The target is the TipAS antibiotic-recognition domain-containing protein of Staphylococcus pseudintermedius.

Target sequence: MLFLLLKTIEEQALPIAHPTAEQAFLAHQNWLKHMVPNYSTDYHQQLADLYIQDSRFSAYYKQYAGEQAPYILNKLIKHYT

Starting antibody Fv, numbered sequentially along each chain: VH: QVQLQESGPGLVKPSETLSLTCTVSGFSITSGSWHWVRQAPGKGLEWLGVIDSSGRTLYNTPFTSRLTISVDTSKNQFSLKLSSVTAADTAVYYCARTSYSPFYHWGQGTLVTVSS VL: EIVLTQSPDFQSVTPKEKVTITCRASQSVDDDLHWYQQKPDQSPKLLIKHASTLVSGIPSRFSGSGSGTDFTLTINSLEAEDAATYYCQQYLVYPLTFGQGTKLEIK

Predicted structure:
């Protein structure tokens, strides 16, 4: 779900304000809300930085959603939070 | 290695349809998004619209009633038709591709003159 | 629709000088602001992507900065080959829009 949306954004070069990109953000946000006890937009923004600063986190998204996926995800989070 | 090349008539009569094709080599047209941009003589760049490989389009507001962009994946080409042209449509027409980098790949541009 | 306004429209500059071109967006474009160089009778050429990322093969005298609504393209030591028109462009949202252009000429 999230990985397919990120892959589509990269493959079709969709702008960050595109509805598909908003869907990817909401999917990631909903996943975090289920995974952490006290979700906040500040926490989400910190995680966005981690995806491009930590090679283990970026490699995970690259493997499943495409080479640009961690950067796309970072931009989505920064835009929608 | 990647090349985009516009082709079509350089002269079009007023009220007729301007028709251009962009031939893509070095990339599959199934990747990225495919755009038409034009530039009137001595003026700036104007974005006309986009098509993705599935045939979904979006056109800039002034052109919604006159512009059709289409894709032929078997020929690795995409095309522009602009109906009911006037002298204001005289411009250099560019095709361009976007991926993660914005318009990194551009065609060479083709001048289309609208004149009687 | 996001309007991009460049300043100045035109600038005549001496070689080796620092040149600064600005682009102001009518609403935030995050960092989805990109800069192109266009020489006469040529296609635009991407210089800077995502506000500040220099494209491979572009000379290091070019740099970009800014985020949100205010962006700057800088040429630290102008060379004669840099005489061209420069455009900013946003890719945050459709319709894609360009600035009106800034023409640089050599004195």
């Amino acid at each position: 779900m999230l990985f397919l949306l990120l892959k589509t954004i990269e493959e079709q070069a969709l702008p960050i304000a595109h509805p598909t990109a908003e869907q990817a953000f909401l999917a990631h946000q909903n996943w975090l809300k289920h995974m952490v006890p006290n979700y906040s937009t500040d926490y989400h923004q910190q995680l966005a930085d981690l995806y491009i600063q930590d090679s283990r986190f970026s490699a995970y998204y690259k493997q499943y959603a495409g080479e640009q996926a961690p950067y796309i995800l970072n931009k989505l989070i920064k835009h929608y939070t | 290695q990647v090349q985009l090349q516009e082709s079509g008539p350089g002269l079009v009569k007023p009220s007729e349809t301007l028709s251009l094709t962009c031939t893509v080599s070095g990339f599959s047209i199934t990747s990225g998004s495919w755009h038409w941009v034009r530039q009137a003589p001595g003026k700036g760049l104007e974005w006309l619209g986009v098509i993705d490989s599935s045939g979904r389009t979006l056109y800039n507001t002034p052109f919604t009633s006159r512009l059709t962009i289409s894709v032929d994946t078997s020929k690795n080409q995409f095309s522009l038709k602009l109906s009911s042209v006037t002298a204001a449509d005289t411009a250099v027409y560019y095709c361009a591709r976007t991926s993660y980098s914005p318009f990194y790949h551009w065609g060479q541009g083709t001048l289309v003159t609208v004149s009687s | 629709e996001i309007v991009l306004t460049q300043s100045p429209d035109f600038q005549s500059v001496t070689p080796k000088e620092k040149v600064t071109i600005t682009c102001r967006a009518s609403q935030s474009v995050d960092d989805d602001l990109h800069w192109y160089q266009q020489k006469p009778d040529q296609s635009p050429k991407l210089l800077i992507k995502h506000a500040s990322t220099l494209v491979s093969g572009i000379p290091s005298r070019f740099s970009g900065s800014g985020s949100g609504t205010d962006f700057t393209l800088t040429i630290n030591s102008l060379e004669a080959e840099d005489a061209a028109t420069y455009y900013c462009q946003q890719y945050l949202v459709y319709p894609l829009t360009f600035g009106q252009g800034t023409k640089l000429e050599i004195k």

All structures and binding outcomes here are computed predictions, not laboratory measurements.

Problem 1. VL D31 forms a salt bridge with target K75, VL Y91 contacts target A13 and P15, and VL L92 meets target I16, A17 and H79. What does VL D31R+Y91W+L92V do?

Solution. The modelled interface deteriorates, so the starting design remains the running best. VL W91 keeps the tyrosine's contacts, but the pose shifts, and the salt bridge and the leucine's packing disappear. Placing arginine near a lysine plausibly contributes.

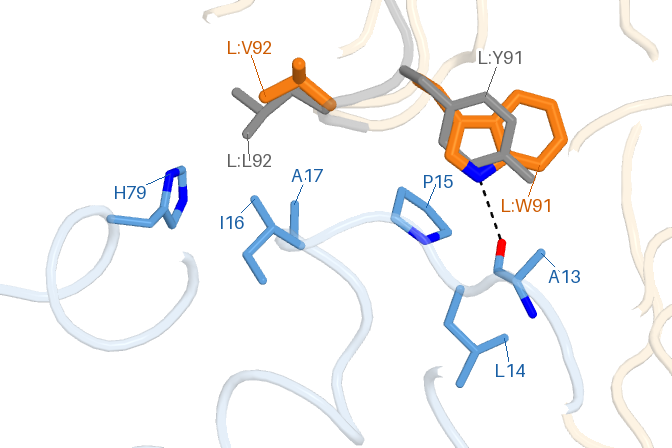
VL Y91W+L92V near target A13 to A17 and H79, with old side chains gray, new ones orange and target residues blue. Dashes in these pictures mark polar contacts in a single prediction; some don't hold up in repeat predictions, and the text doesn't count them.

Problem 2. VH T98 rests against target A13, VL D30 hydrogen-bonds to target H79, and VL L92 lies against target I16 and H79. How does VH T98N with VL D30F+L92F fare?

Solution. The modelled interaction gets much weaker, and the candidate is dropped. No reliable pose emerges, so crowding of target H79 by two phenylalanines is only a guess.

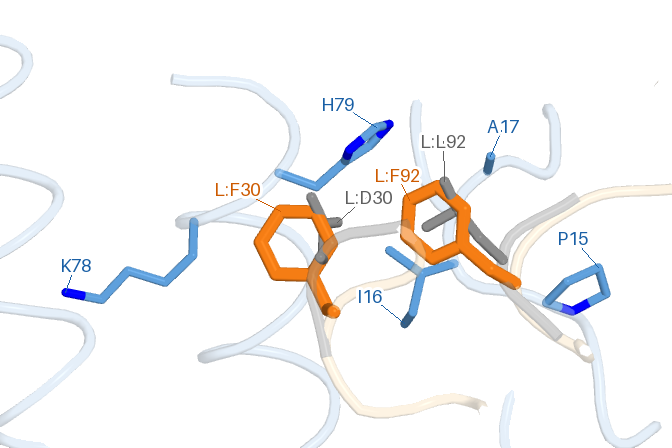
VL D30F+L92F beside target I16, A17 and H79.

Problem 3. VH Y100 touches target Q68 and Y71, while VL Y91 and L92 cover target P15 and I16. What follows from VH Y100K with VL Y91Q+L92F?

Solution. The modelled interface deteriorates sharply, leaving the running best unchanged. The antibody cannot be placed with confidence. Losing two tyrosine rings may matter, but no change is tested separately.

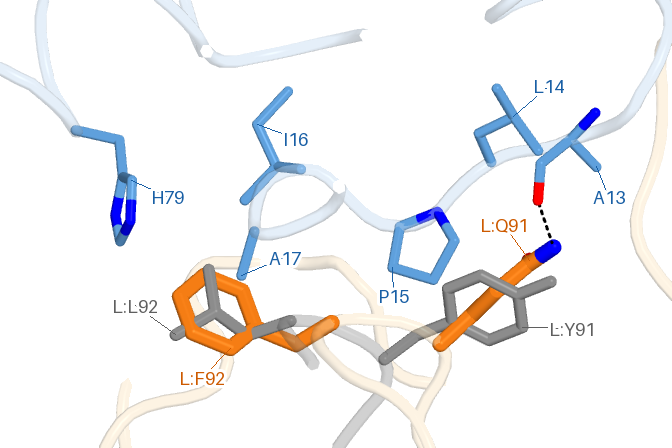
VL Y91Q+L92F with target A13, P15, I16 and H79.

Problem 4. VH D52 sits against target Q12. What is the effect of VH D52Q alone?

Solution. A much weaker modelled interaction rules this candidate out. Glutamine is longer and uncharged, but without a dependable pose, contacts cannot explain the loss.

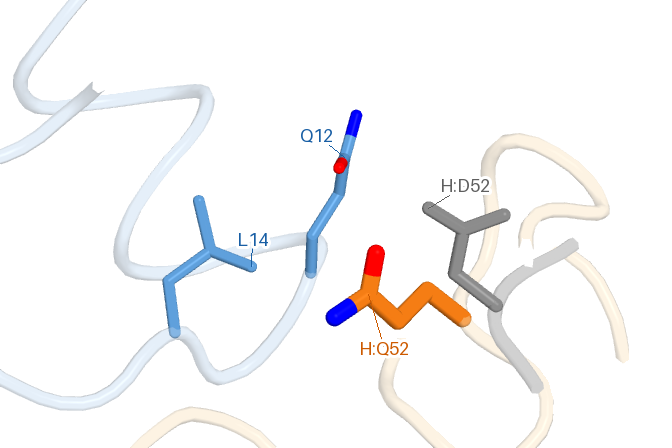
VH D52Q near target Q12 and L14.

Problem 5. VL D30 and L92 both touch target H79, and the leucine also packs against target I16. What happens with VL D30R+L92T?

Solution. The modelled interface deteriorates greatly, and neither change is kept. The pose is uncertain, though charge reversal and a smaller nonpolar surface are both possible causes.

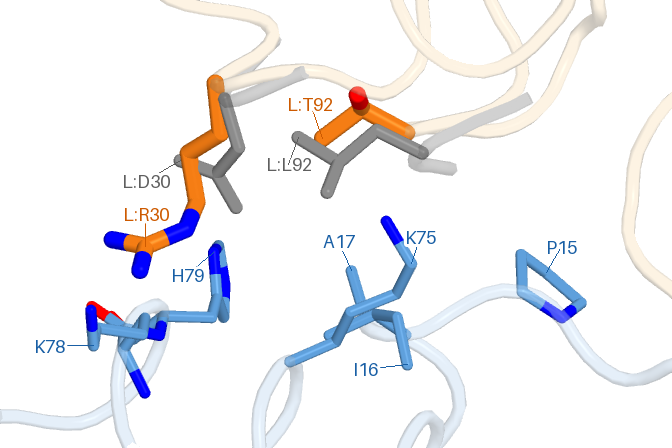
VL D30R+L92T, overlaid on the earlier pose, with target I16, K75, K78 and H79.

Problem 6. In CDR-H3, VH S99 grazes target A13, and VH Y100 leans on target Q68 and Y71. How does VH S99Y+Y100R compare?

Solution. The modelled interaction gets weaker, so the starting design stays. VH Y99 meets target E11, and VH R100 forms salt bridges with target E10 and E11. However, the pose shifts, and target H79 loses its hydrogen bond to VL D30 and its packing with VL L92. Those losses may outweigh the gains.

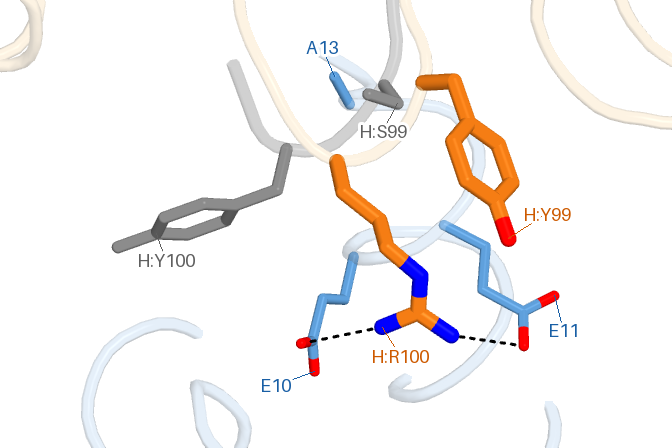
VH S99Y+Y100R near target E10, E11 and A13, with the old binder overlaid on the new pose.

Problem 7. VL A51, in CDR-L2, has no lasting contact with the target. What does VL A51T do?

Solution. The modelled interface improves, and this candidate becomes the running best. Threonine makes no stable target contact either, so contacts do not explain the gain.

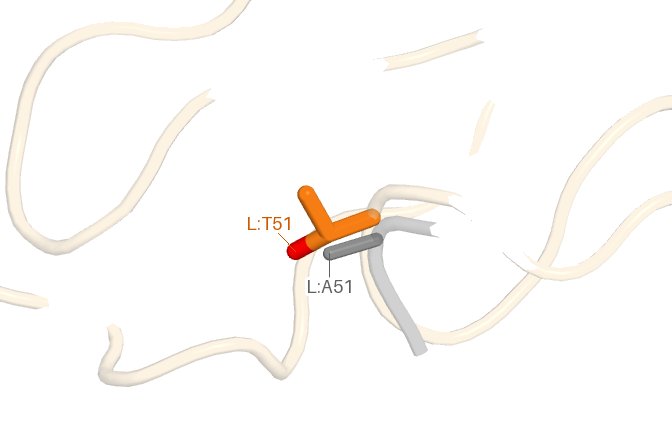
VL A51T, with no target residue near enough to draw.

Problem 8. VH T30 has no regular target partner, VH S53 brushes target Q12, and VH Y100 now rests on target Q68 and I72. What comes of VH T30H+S53Y+Y100M?

Solution. The modelled interaction becomes far weaker, and all three changes are discarded. VH H30 and Y53 find no steady partners, while VH M100 keeps target Q68 but loses I72. Reduced packing may be part of the cost.

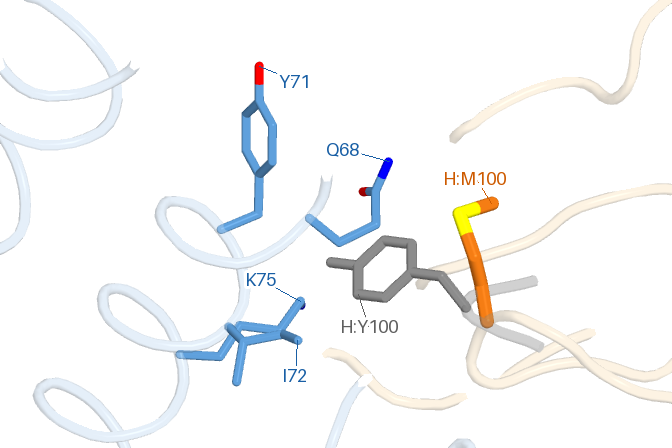
VH Y100M beside target Q68, Y71 and I72.

Problem 9. VH S33 lightly touches target Q12 and A13, and VH D52 packs against target Q12. How does VH S33A+D52Q fare?

Solution. The modelled interface improves, and both changes join VL A51T in the running best. Contacts are light: VH A33 skims target Q12 and A13, and VH Q52 skims target Q12 and L14. Since VH D52Q alone fares badly, the smaller alanine may make room for glutamine, although VL A51T also distinguishes this candidate from candidate 4.

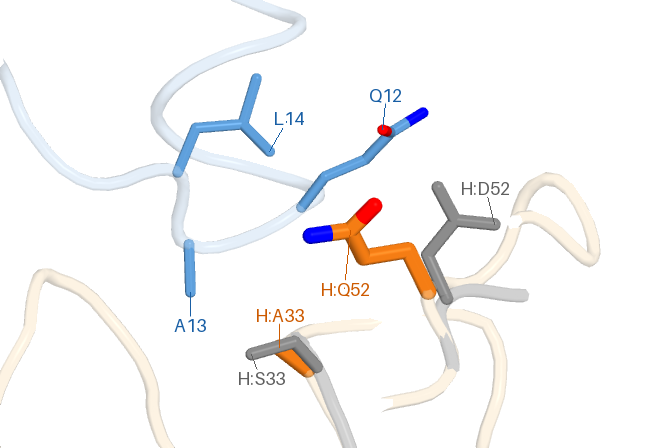
VH S33A+D52Q with target Q12, A13 and L14.

Problem 10. VH G55 lacks a steady target contact, VH S99 grazes target A13, and VH Y100 lies against target Q68 and I72. What does VH G55R+S99Y+Y100R bring?

Solution. The modelled interaction gets stronger, and all three changes enter the running best. VH Y99 packs against target E11, while VH R100 forms a salt bridge with target E10 and touches target Q68. Unlike in candidate 6, the VL contacts with target H79 survive, which may let the new charge pair pay off. VH R55 has no stable partner, but its contribution cannot be separated out.

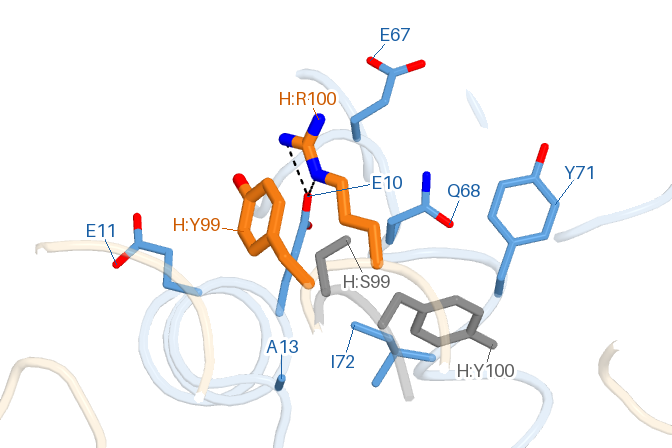
VH S99Y+Y100R near target E10, E11, Q68 and I72.

Problem 11. VH Q52 now packs against target Q12. What happens on restoring aspartate with VH Q52D?

Solution. The modelled interface deteriorates sharply, so glutamine stays. VH D52 hydrogen-bonds to target H18 in a shifted pose. Despite other new contacts, VH G32 loses its backbone bond to target E11, and VH R100 its packing against target E10 and Q68. Glutamine seems to support the favorable pose in this background.

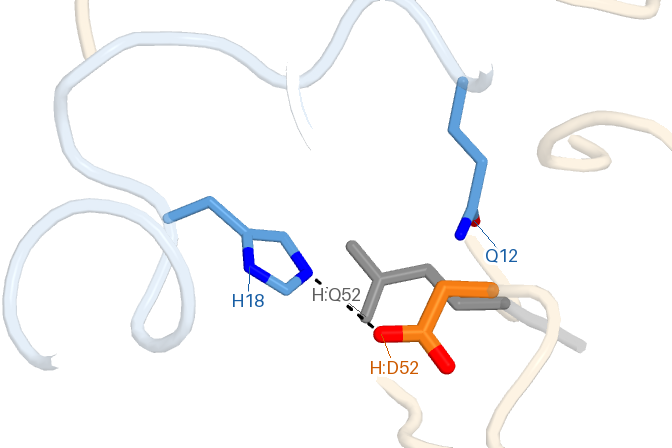
VH Q52D with target Q12 and H18, the old binder superimposed on the new pose.

Problem 12. VL D30 both hydrogen-bonds to and packs against target H79. What is the effect of VL D30L?

Solution. The modelled interaction is much weaker, and aspartate is retained. Leucine still touches target H79 but cannot make the hydrogen bond, and VL L92 loses its packing there too. This single change suggests that the histidine favors a polar partner.

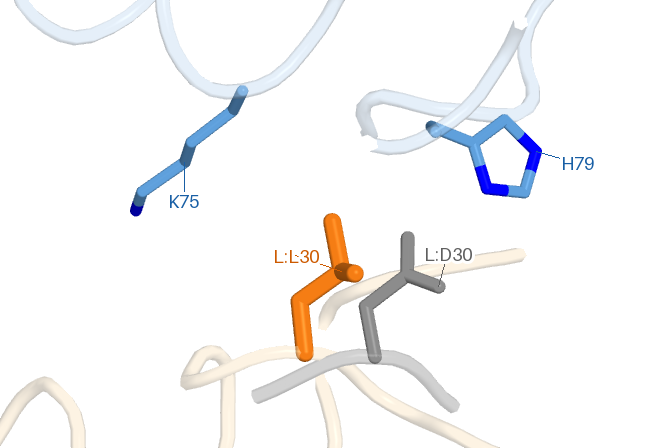
VL D30L beside target K75 and H79.

Problem 13. VH G32 shares a backbone hydrogen bond with target E11, and VL D30 bonds to target H79. How does VH G32Q with VL D30Y compare?

Solution. The modelled interface deteriorates greatly, and the running best stands. No trustworthy pose is found. A side chain replacing glycine could hinder the backbone's approach, and losing VL D30 may hurt again.

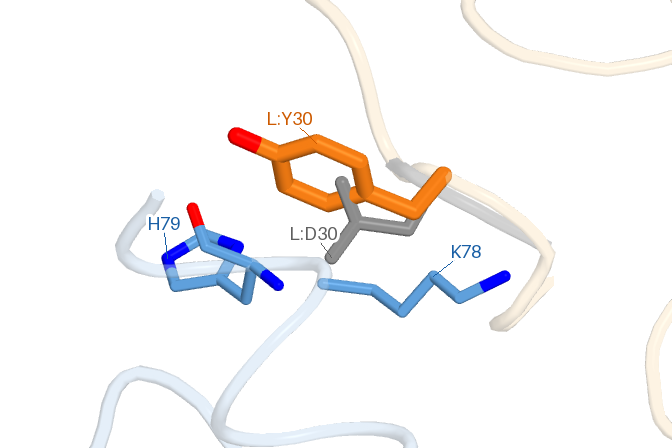
VL D30Y, overlaid on the earlier pose, near target K78 and H79.

Problem 14. VL Y94 lies against target P15 and H18. What does VL Y94D do?

Solution. The modelled interaction weakens, so tyrosine stays. Aspartate only brushes target P15, and VH Y99 loses its packing against target E11. A short, charged side chain probably cannot replace the ring's broad surface.

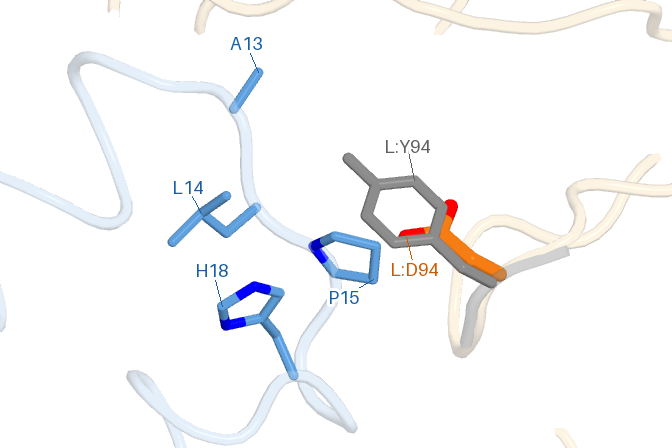
VL Y94D with target P15 and H18.

Problem 15. VL D31 pairs with target K75, and VL Y94 covers target P15 and H18. What follows from VL D31N+Y94F?

Solution. The modelled interface deteriorates severely, and the candidate is set aside. Its pose is unresolved. Both changes roughly preserve shape, so the missing charge, the missing hydroxyl or both may be responsible.

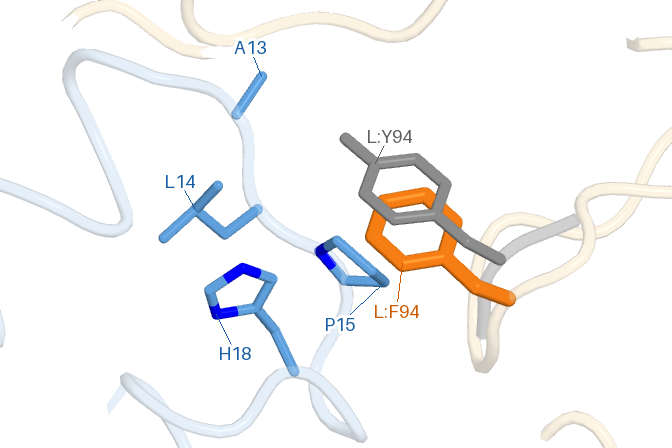
VL Y94F near target A13, L14, P15 and H18.

The overall best is candidate 10, carrying VH S33A+D52Q+G55R+S99Y+Y100R and VL A51T. Its modelled interaction is far stronger than the starting design's, and its interface is predicted with confidence.

Final sequence: VH: QVQLQESGPGLVKPSETLSLTCTVSGFSITSGAWHWVRQAPGKGLEWLGVIQSSRRTLYNTPFTSRLTISVDTSKNQFSLKLSSVTAADTAVYYCARTYRSPFYHWGQGTLVTVSS VL: EIVLTQSPDFQSVTPKEKVTITCRASQSVDDDLHWYQQKPDQSPKLLIKHTSTLVSGIPSRFSGSGSGTDFTLTINSLEAEDAATYYCQQYLVYPLTFGQGTKLEIK

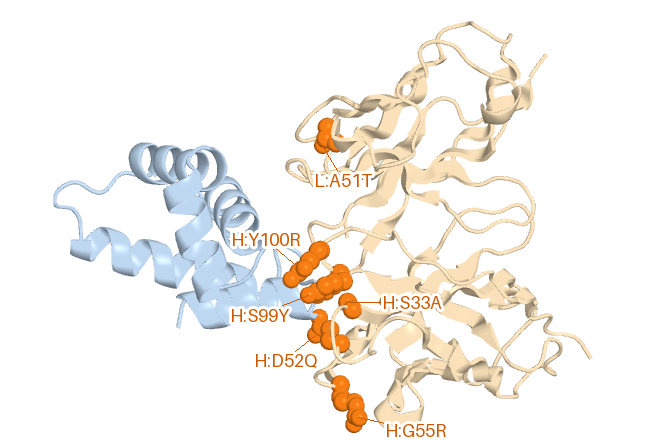
The final complex, with the target pale blue, the binder pale orange and side chains that differ from the start as orange spheres.

The predictions favor keeping the original VL contacts: aspartate at VL 30 for target H79, a negative charge at VL 31 for target K75, and tyrosines at VL 91 and 94 around target P15. Leucine at VL 92 bonds to the backbone of target I16 and A17 while packing against I16 and H79. Single changes support the choices at VL 30 and 94, whereas the evidence for the others comes from combinations.

In VH, the predictions favor G32 and Y99 against target E11, R100 paired with target E10, and Q52 against target Q12 when accompanied by VH A33. The choices at VH 52, 99 and 100 appear to depend on the surrounding sequence. The predictions argue against a nonpolar residue at VL 30, a short acid at VL 94, and new contacts that come with a shifted pose and cost existing hydrogen bonds to target E11 or H79.